A minibinder against a DUF1048 protein from Amylolactobacillus

The surface that the binder covers on this DUF1048 domain-containing protein from Amylolactobacillus is mostly helical. It takes in the hydrophobic side chains and lysines near the N terminus, a second stretch bearing arginine, tyrosine and asparagine, and the short loop that follows.

Target sequence: MENILKKLVGDKKEYSEYKARLAKLPHDYAVAYAAIERYIYNFAAGDGIMTVIYDGLGIFEQAAADNVPLKDVVGEDSVEFATELVNNYPEQMWIVKQQNKLRRTIKELE

Starting binder, 76 residues: DIAELKALLKLIEKLIQHGNVAAVNSLINAYQDGDDYAFLVFIFNLIADKDDEEQKKILEELKKEVEEEIKKEESQ

Folding the sequences together gives this model.
Amino acid sequence: MENILKKLVGDKKEYSEYKARLAKLPHDYAVAYAAIERYIYNFAAGDGIMTVIYDGLGIFEQAAADNVPLKDVVGEDSVEFATELVNNYPEQMWIVKQQNKLRRTIKELE
Amino acid sequence: DIAELKALLKLIEKLIQHGNVAAVNSLINAYQDGDDYAFLVFIFNLIADKDDEEQKKILEELKKEVEEEIKKEESQ
Repeated sequence: MENILKKLVGDKKEYSEYKARLAKLPHDYAVAYAAIERYIYNFAAGDGIMTVIYDGLGIFEQAAADNVPLKDVVGEDSVEFATELVNNYPEQMWIVKQQNKLRRTIKELE
Repeated sequence: DIAELKALLKLIEKLIQHGNVAAVNSLINAYQDGDDYAFLVFIFNLIADKDDEEQKKILEELKKEVEEEIKKEESQ
């Protein structure tokens, strides 16, 4: 059986590597993405949310490398951008997980 | 190290006492970046889709593992 602590230490190491990558972005990109990451935790969590977070960093890295202005990456509404990023992985929204739990509970009574 | 493990233990004890995902989410928003913040994020990810009983079971098992690791480190 896999040790829970060992899993957390491994996850923390991966997160540290992510933070190092984030810090290498140009300043305004790094500040923007860190704010997006913290915002996402208000409405999303669970297995694999870090995949969403890590993939989003890749978007910012590519945009910086291609000289795409930050405004064009994020668009008119940064909240909409963050929401859409998570919506590509709807199973990561903890509210969706609770909705599905309710649906299953009621279905089992039919 | 031992200091990190003891900080993690205190965090786990707070989470067991509060007992729900919304409380964990509130703690994530209150913490600065650092080791405690990272552990909160990954504990939250571990338990967010579990029912209350399973959340507590996971947290208690994690507490036991951390306590055992602290004991090993103090024995050296």

The binder's third helix runs across the middle of this surface, its fourth meets the target's I4, L5 and L8, and its second lies beside the target's R38, Y41 and N42. All structures and outcomes here come from prediction, not measurement, and real binding may differ. Each variant is compared with the parent, the best design up to that point. Substitutions always refer to the binder.

1. D35N removes the charge from a third-helix aspartate that forms a salt bridge with the target's K12. The substitution is predicted to be harmless, with no gain either, and the parent stays. Asparagine still lies against the lysine and hydrogen-bonds to it, which suggests that a neutral polar partner suffices here.

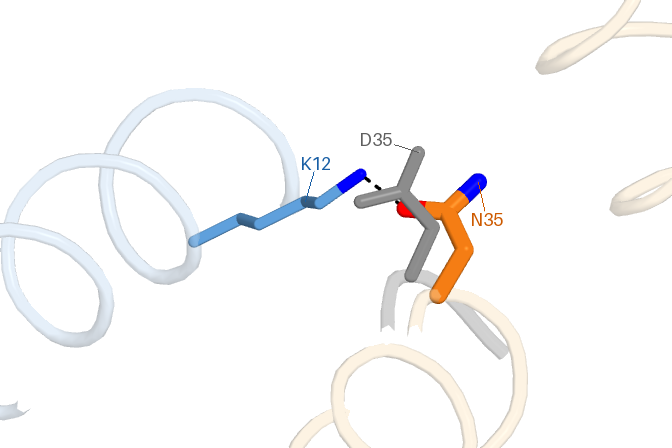
D35N beside the target's K12, with the old side chain in gray, the new one in orange and target residues in blue. Only one of the repeated predictions is pictured each time, with dashes for its possible hydrogen bonds; the text counts only contacts that most of the models share.

2. D33F/I58R/E65K alters a loop aspartate paired with the target's K19, an isoleucine grazing its I4, and a glutamate that hydrogen-bonds to the backbone of its I4 and L5. Predicted binding is greatly reduced, and the model cannot place the binder reliably. Lysine cannot accept hydrogen bonds as glutamate does, but the lost salt bridge or the added arginine could also be responsible.

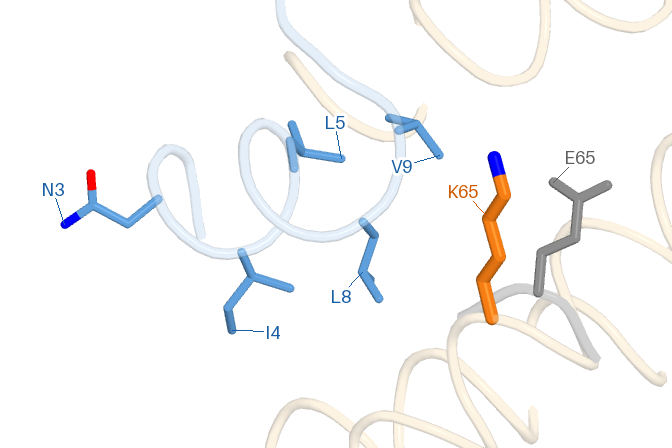
E65K with the target's N3, I4, L5, L8 and V9.

3. In N25Y/L46Q/D51R, the old asparagine brushes the target's Y41 and N42, the leucine rests against its K7, and the aspartate has no lasting contact. The variant ranks far worse, with an uncertain binding position. Glutamine may be a poorer partner than leucine for the hydrocarbon stem of a lysine, though its share of the loss is unknown.

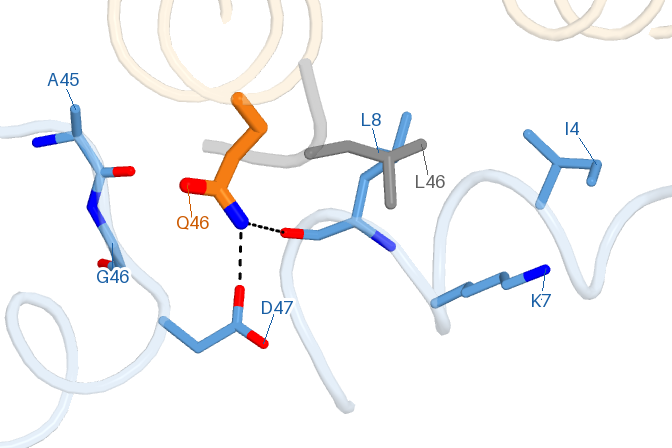
L46Q among the target's I4, K7, L8 and A45 to D47.

4. D33Q/F44W/E69I replaces the partner of the target's K19, a phenylalanine lying over its A44 and A45, and a glutamate leaning on its L5. The combination is predicted to be harmful and gives no dependable structure. Tryptophan may be too bulky so close to the target's backbone, but the other substitutions cloud the interpretation.

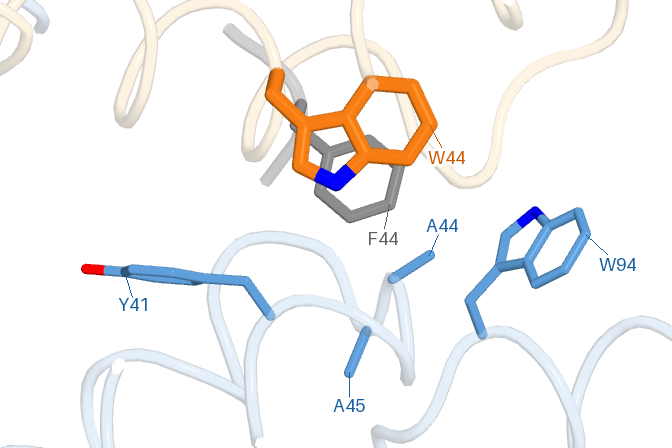
F44W near the target's Y41, A44, A45 and W94.

5. F42D puts a carboxylate in the middle of the third helix, where phenylalanine touches the target's D11, K12, Y15 and M50. It ranks worse, and its placement is unresolved. A charge here would probably be partly shielded from water and close to the like charge of the target's D11.

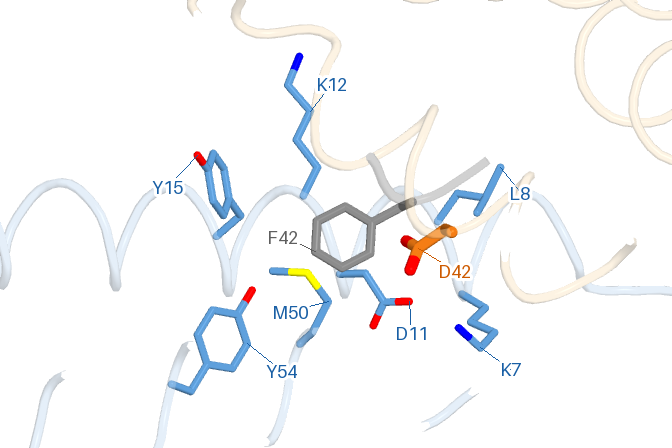
F42D with the target's D11, K12, Y15, M50 and neighbours.

6. D49W changes a loop aspartate that only just reaches the target's K97. Predicted binding is reduced, with no trustworthy model of the complex. So faint a contact explains little, although a large ring may suit this polar edge less well than a small acid.

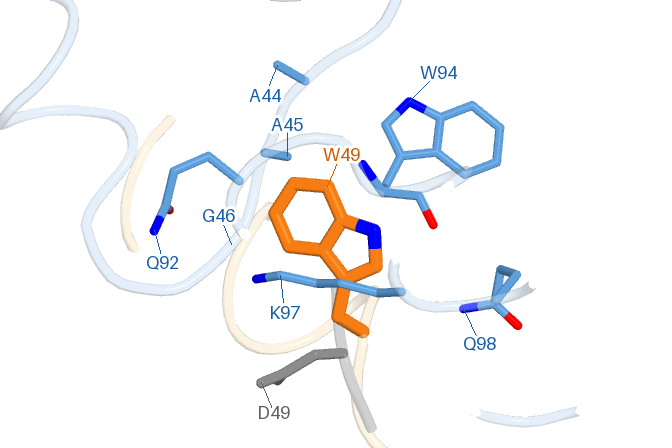
D49W, superposed on the parent's pose, near the target's Q92, W94 and K97.

7. E4A/F44N/E69D involves a first-helix glutamate paired with the target's K12, the ring over its A44 and A45, and the glutamate beside its L5. Together they are predicted to be very harmful, and the docking becomes uncertain. Losing a salt bridge and nonpolar surface at once could account for this, but the effects cannot be separated.

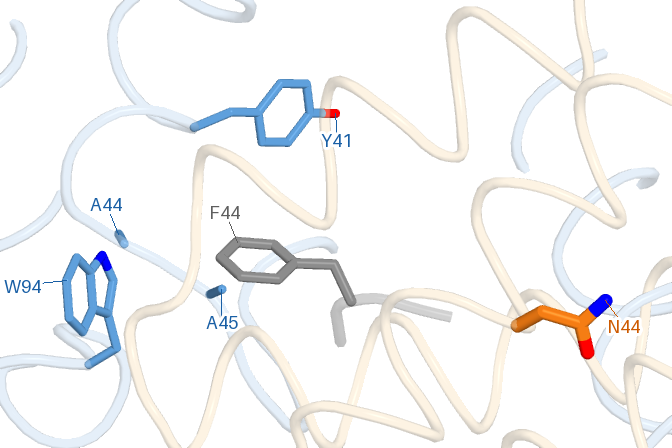
F44N, superposed on the parent's pose, with the target's Y41, A44, A45 and W94.

8. E65T shortens the fourth-helix residue that lies against the target's I4 and hydrogen-bonds to the backbone of I4 and L5. This substitution alone ranks far worse and leaves the binding position in doubt. Backbone NH groups at the start of a helix lack partners within it, and threonine is probably too short to cap them from across the interface.

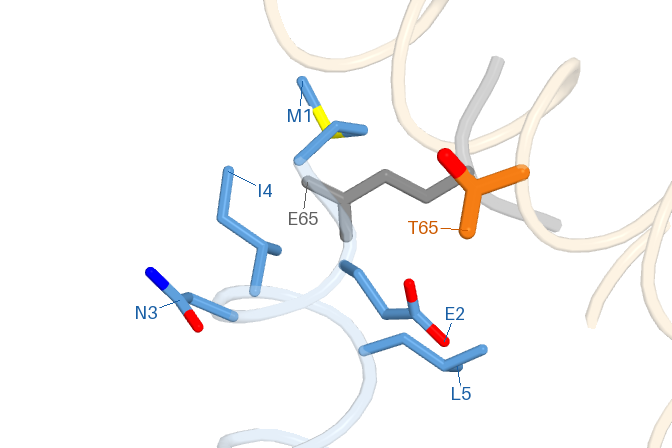
E65T beside the target's M1 to L5.

9. L62M exchanges the leucine nestled among the target's I4, L5 and L8 for another hydrophobic residue. Predicted binding is reduced, and no reliable arrangement emerges. Shape seems to matter as well as hydrophobicity: branched leucine may fill this cluster better than the more flexible methionine.

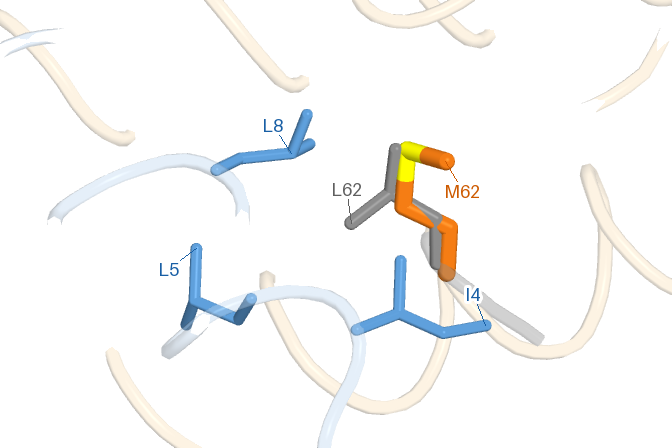
L62M among the target's I4, L5 and L8.

10. V66G removes the side chain of a valine in contact with the target's L5. The variant ranks worse and cannot be positioned with assurance. Glycine offers the leucine little surface and tends to destabilize helices, so either effect may contribute.

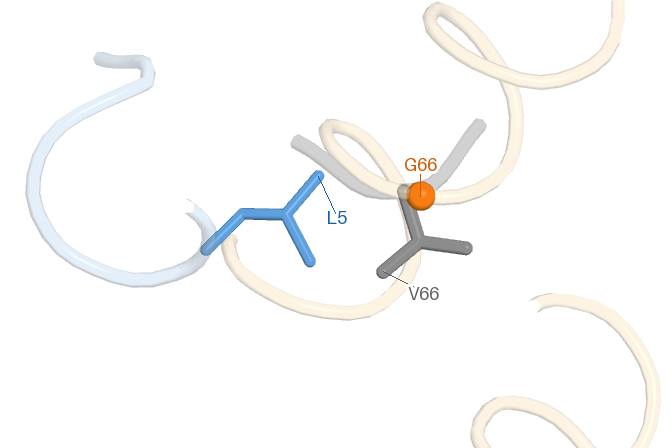
V66G next to the target's L5.

11. A48H enlarges an alanine at the end of the third helix that sits against the target's A45. The substitution is predicted to be harmful, and the modelled complex is unreliable. Contact between alanines implies a close approach, which may leave no room for an imidazole ring.

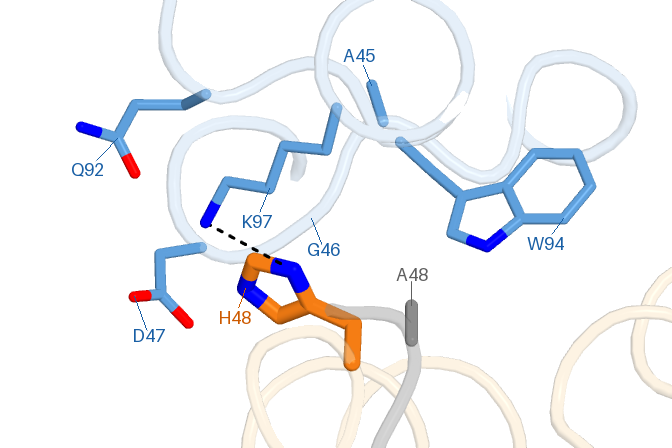
A48H near the target's A45 to D47, Q92, W94 and K97.

12. L5D/F42Y/L46E alters a leucine in marginal contact with the target's L5, the phenylalanine against its D11, K12, Y15 and M50, and the leucine on its K7. Predicted binding is sharply reduced, without a settled position. All three add polarity to hydrophobic sites, which could disturb the binder's own fold as well as the interface.

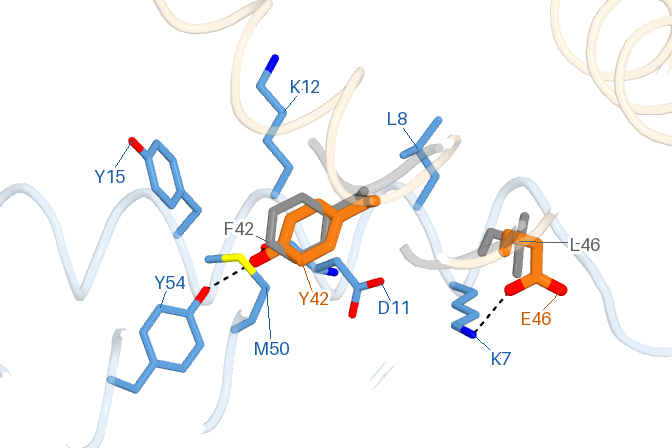
F42Y and L46E with the target's K7, L8, D11, K12, Y15, M50 and Y54.

13. E65F puts an aromatic ring in place of the glutamate bonded to the backbone of the target's I4 and L5. It ranks far worse, and the model finds no convincing fit. Phenylalanine has length but no hydrogen-bond acceptor, so the nearby hydrophobic side chains apparently cannot make up for an uncapped backbone.

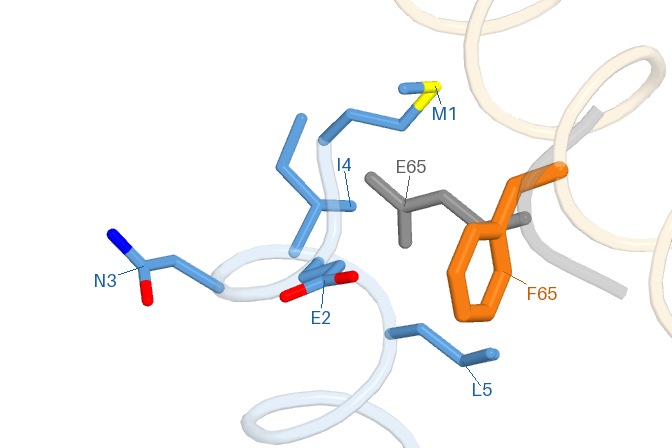
E65F beside the target's M1 to L5.

14. V41A trims a third-helix valine that touches the target's Y41. Predicted binding is reduced and the geometry is uncertain. Alanine favors helices, so the likelier cost is the loss of the methyl groups that meet the tyrosine. The starting design is still the parent.

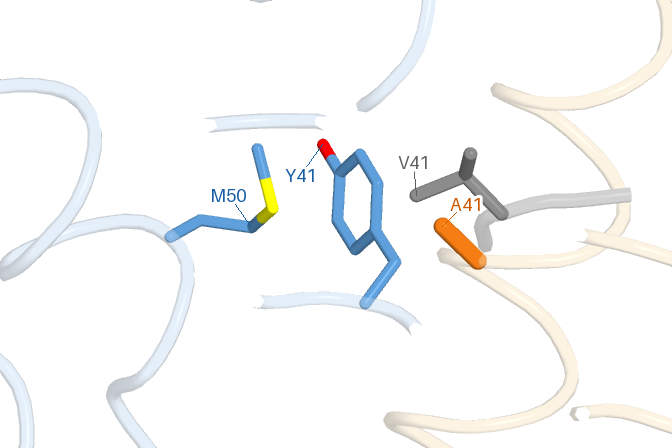
V41A with the target's Y41 and M50.

15. F42V substitutes a small branched side chain for the ring that touches the target's D11, K12, Y15 and M50. The variant ranks far better and becomes the parent. Valine contacts the target's L8, D11 and K12, while the binder's Y37 and V41 gain contact with the target's Y15, and its F39 with the target's L8. This outweighs the loss of polar links from the binder's N29, Y31 and D33. The ring may have kept the helix from settling. Since aspartate is also small yet ranks worse, the site appears to need a residue both compact and nonpolar.

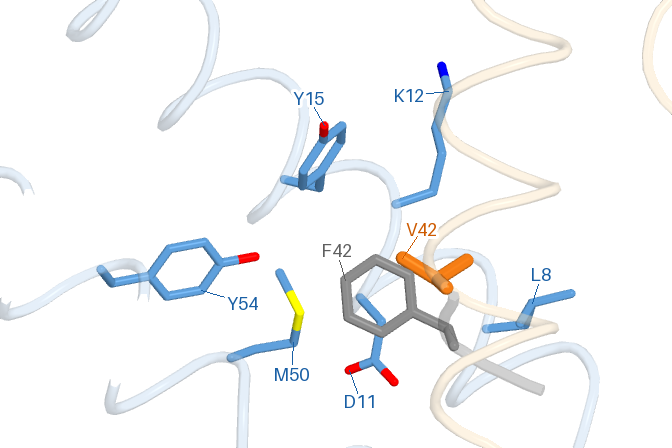
F42V with the target's L8, D11, K12, Y15, M50 and Y54.

16. E65Q converts to an amide the glutamate that now touches the target's N3 and I4 and still bonds to the backbone of I4 and L5. Predicted binding is essentially unchanged, and the parent is retained. Glutamine keeps these contacts and adds a hydrogen bond to the backbone of the target's E2. Set beside threonine and phenylalanine, it suggests that reach and hydrogen bonding matter more than charge.

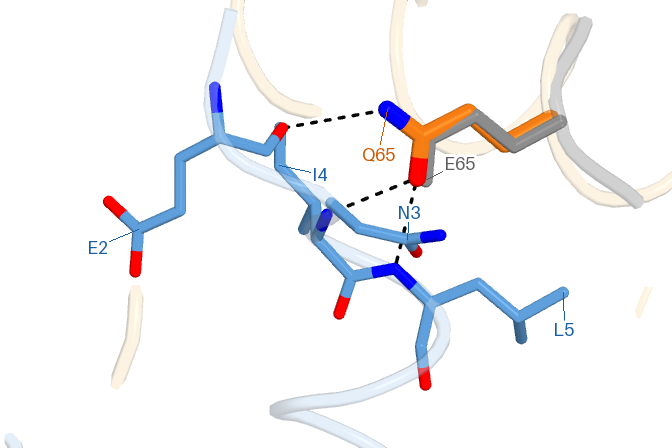
E65Q beside the target's E2, N3, I4 and L5.

17. F44L replaces a phenylalanine that, in this parent, leans on the target's Y41. The substitution is predicted to be helpful and is carried forward with F42V. Leucine meets the target's A45 and W94. Hydrogen bonds return between the binder's N29 and the target's N42, and from the backbone of the binder's I28 and Y31 to the target's R38. The binder's N45 loses its hold on the target's D47, however, and its Y37 leaves the target's Y15. A smaller hydrophobic residue plausibly lets the second helix seat better.

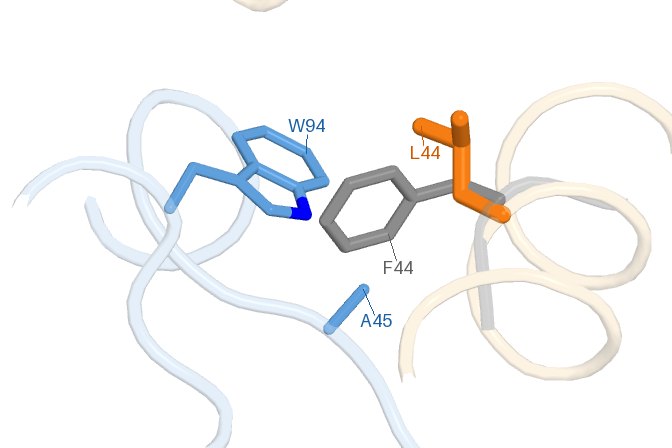
F44L near the target's A45 and W94, with the old binder superposed on the new pose.

18. L46F enlarges the leucine resting against the target's K7. The variant ranks worse and is set aside. The ring touches both K7 and L8 of the target, but the binder's L8 loses contact with the target's L8, and its Y31 and Y37 with the target's R38. Extra bulk may gain a local contact by shifting the rest of the interface.

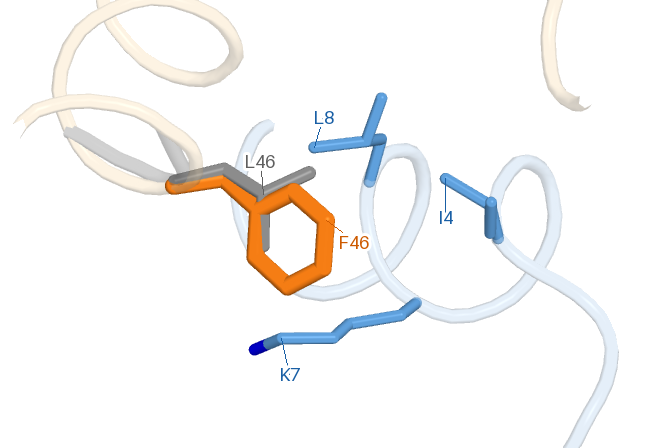
L46F with the target's I4, K7 and L8.

19. N25R/I28V/E65Q changes an asparagine at the fringe of the target's N42 and W94, an isoleucine that touches its Y41 and bonds through the backbone to R38, and the glutamate capping its I4 and L5. Predicted binding is improved, and all three are kept. Arginine lies against the target's W94 and hydrogen-bonds to the backbone of N42, valine preserves the isoleucine's contacts, and glutamine again reaches the target's E2. The binder's A48 also gains the target's W94, while its D49 gains a hydrogen bond to the target's Q92 and a salt bridge to K97. Arginine's affinity for aromatic rings makes it a plausible contributor, especially as E65Q was neutral in an earlier parent, but no variant isolates it.

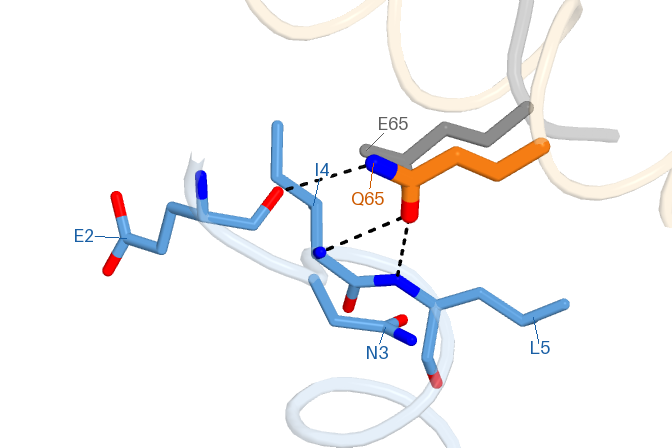
E65Q with the target's E2, N3, I4 and L5.

The best design overall carries N25R/I28V/F42V/F44L/E65Q. It ranks far better than the start, and its interface is predicted with confidence.

Final sequence: DIAELKALLKLIEKLIQHGNVAAVRSLVNAYQDGDDYAFLVVILNLIADKDDEEQKKILEELKKQVEEEIKKEESQ

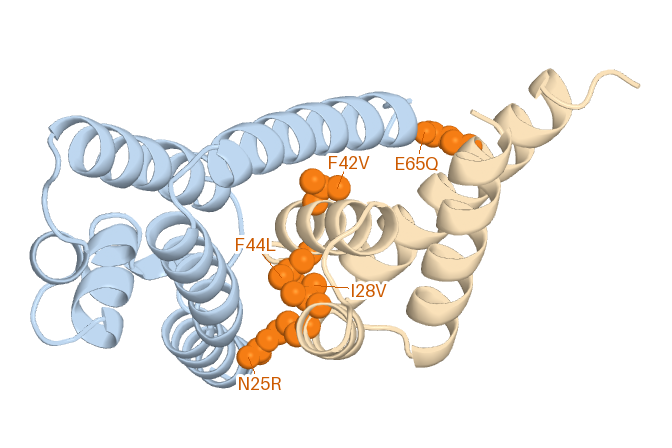
The final complex, with the target in pale blue, the binder in pale orange and the side chains that differ from the start as orange spheres.

For this target, the predictions favor a third helix with modestly sized nonpolar side chains. Binder position 42 does best with valine against the target's L8, D11 and K12, and position 44 with leucine near its A45 and W94. Valine at 41, leucine at 46 and alanine at 48 complete this face. Aromatic rings at 42, 44 and 46 rank below these choices, as do aspartate at 42, alanine at 41 and histidine at 48.

At the target's N terminus, the predictions favor leucine at binder position 62 over methionine, and valine at 66 over glycine. Position 65 calls for a long hydrogen-bond acceptor, glutamate or glutamine, to cap the backbone of the target's I4 and L5. Short or purely hydrophobic residues there carry a large predicted cost.

Around the rim, the favored residues are polar: aspartate or asparagine at binder position 35 for the target's K12, and aspartate rather than tryptophan at 49 for its Q92 and K97. Arginine at 25, beside the target's W94, and valine at 28 are supported only as part of a combination.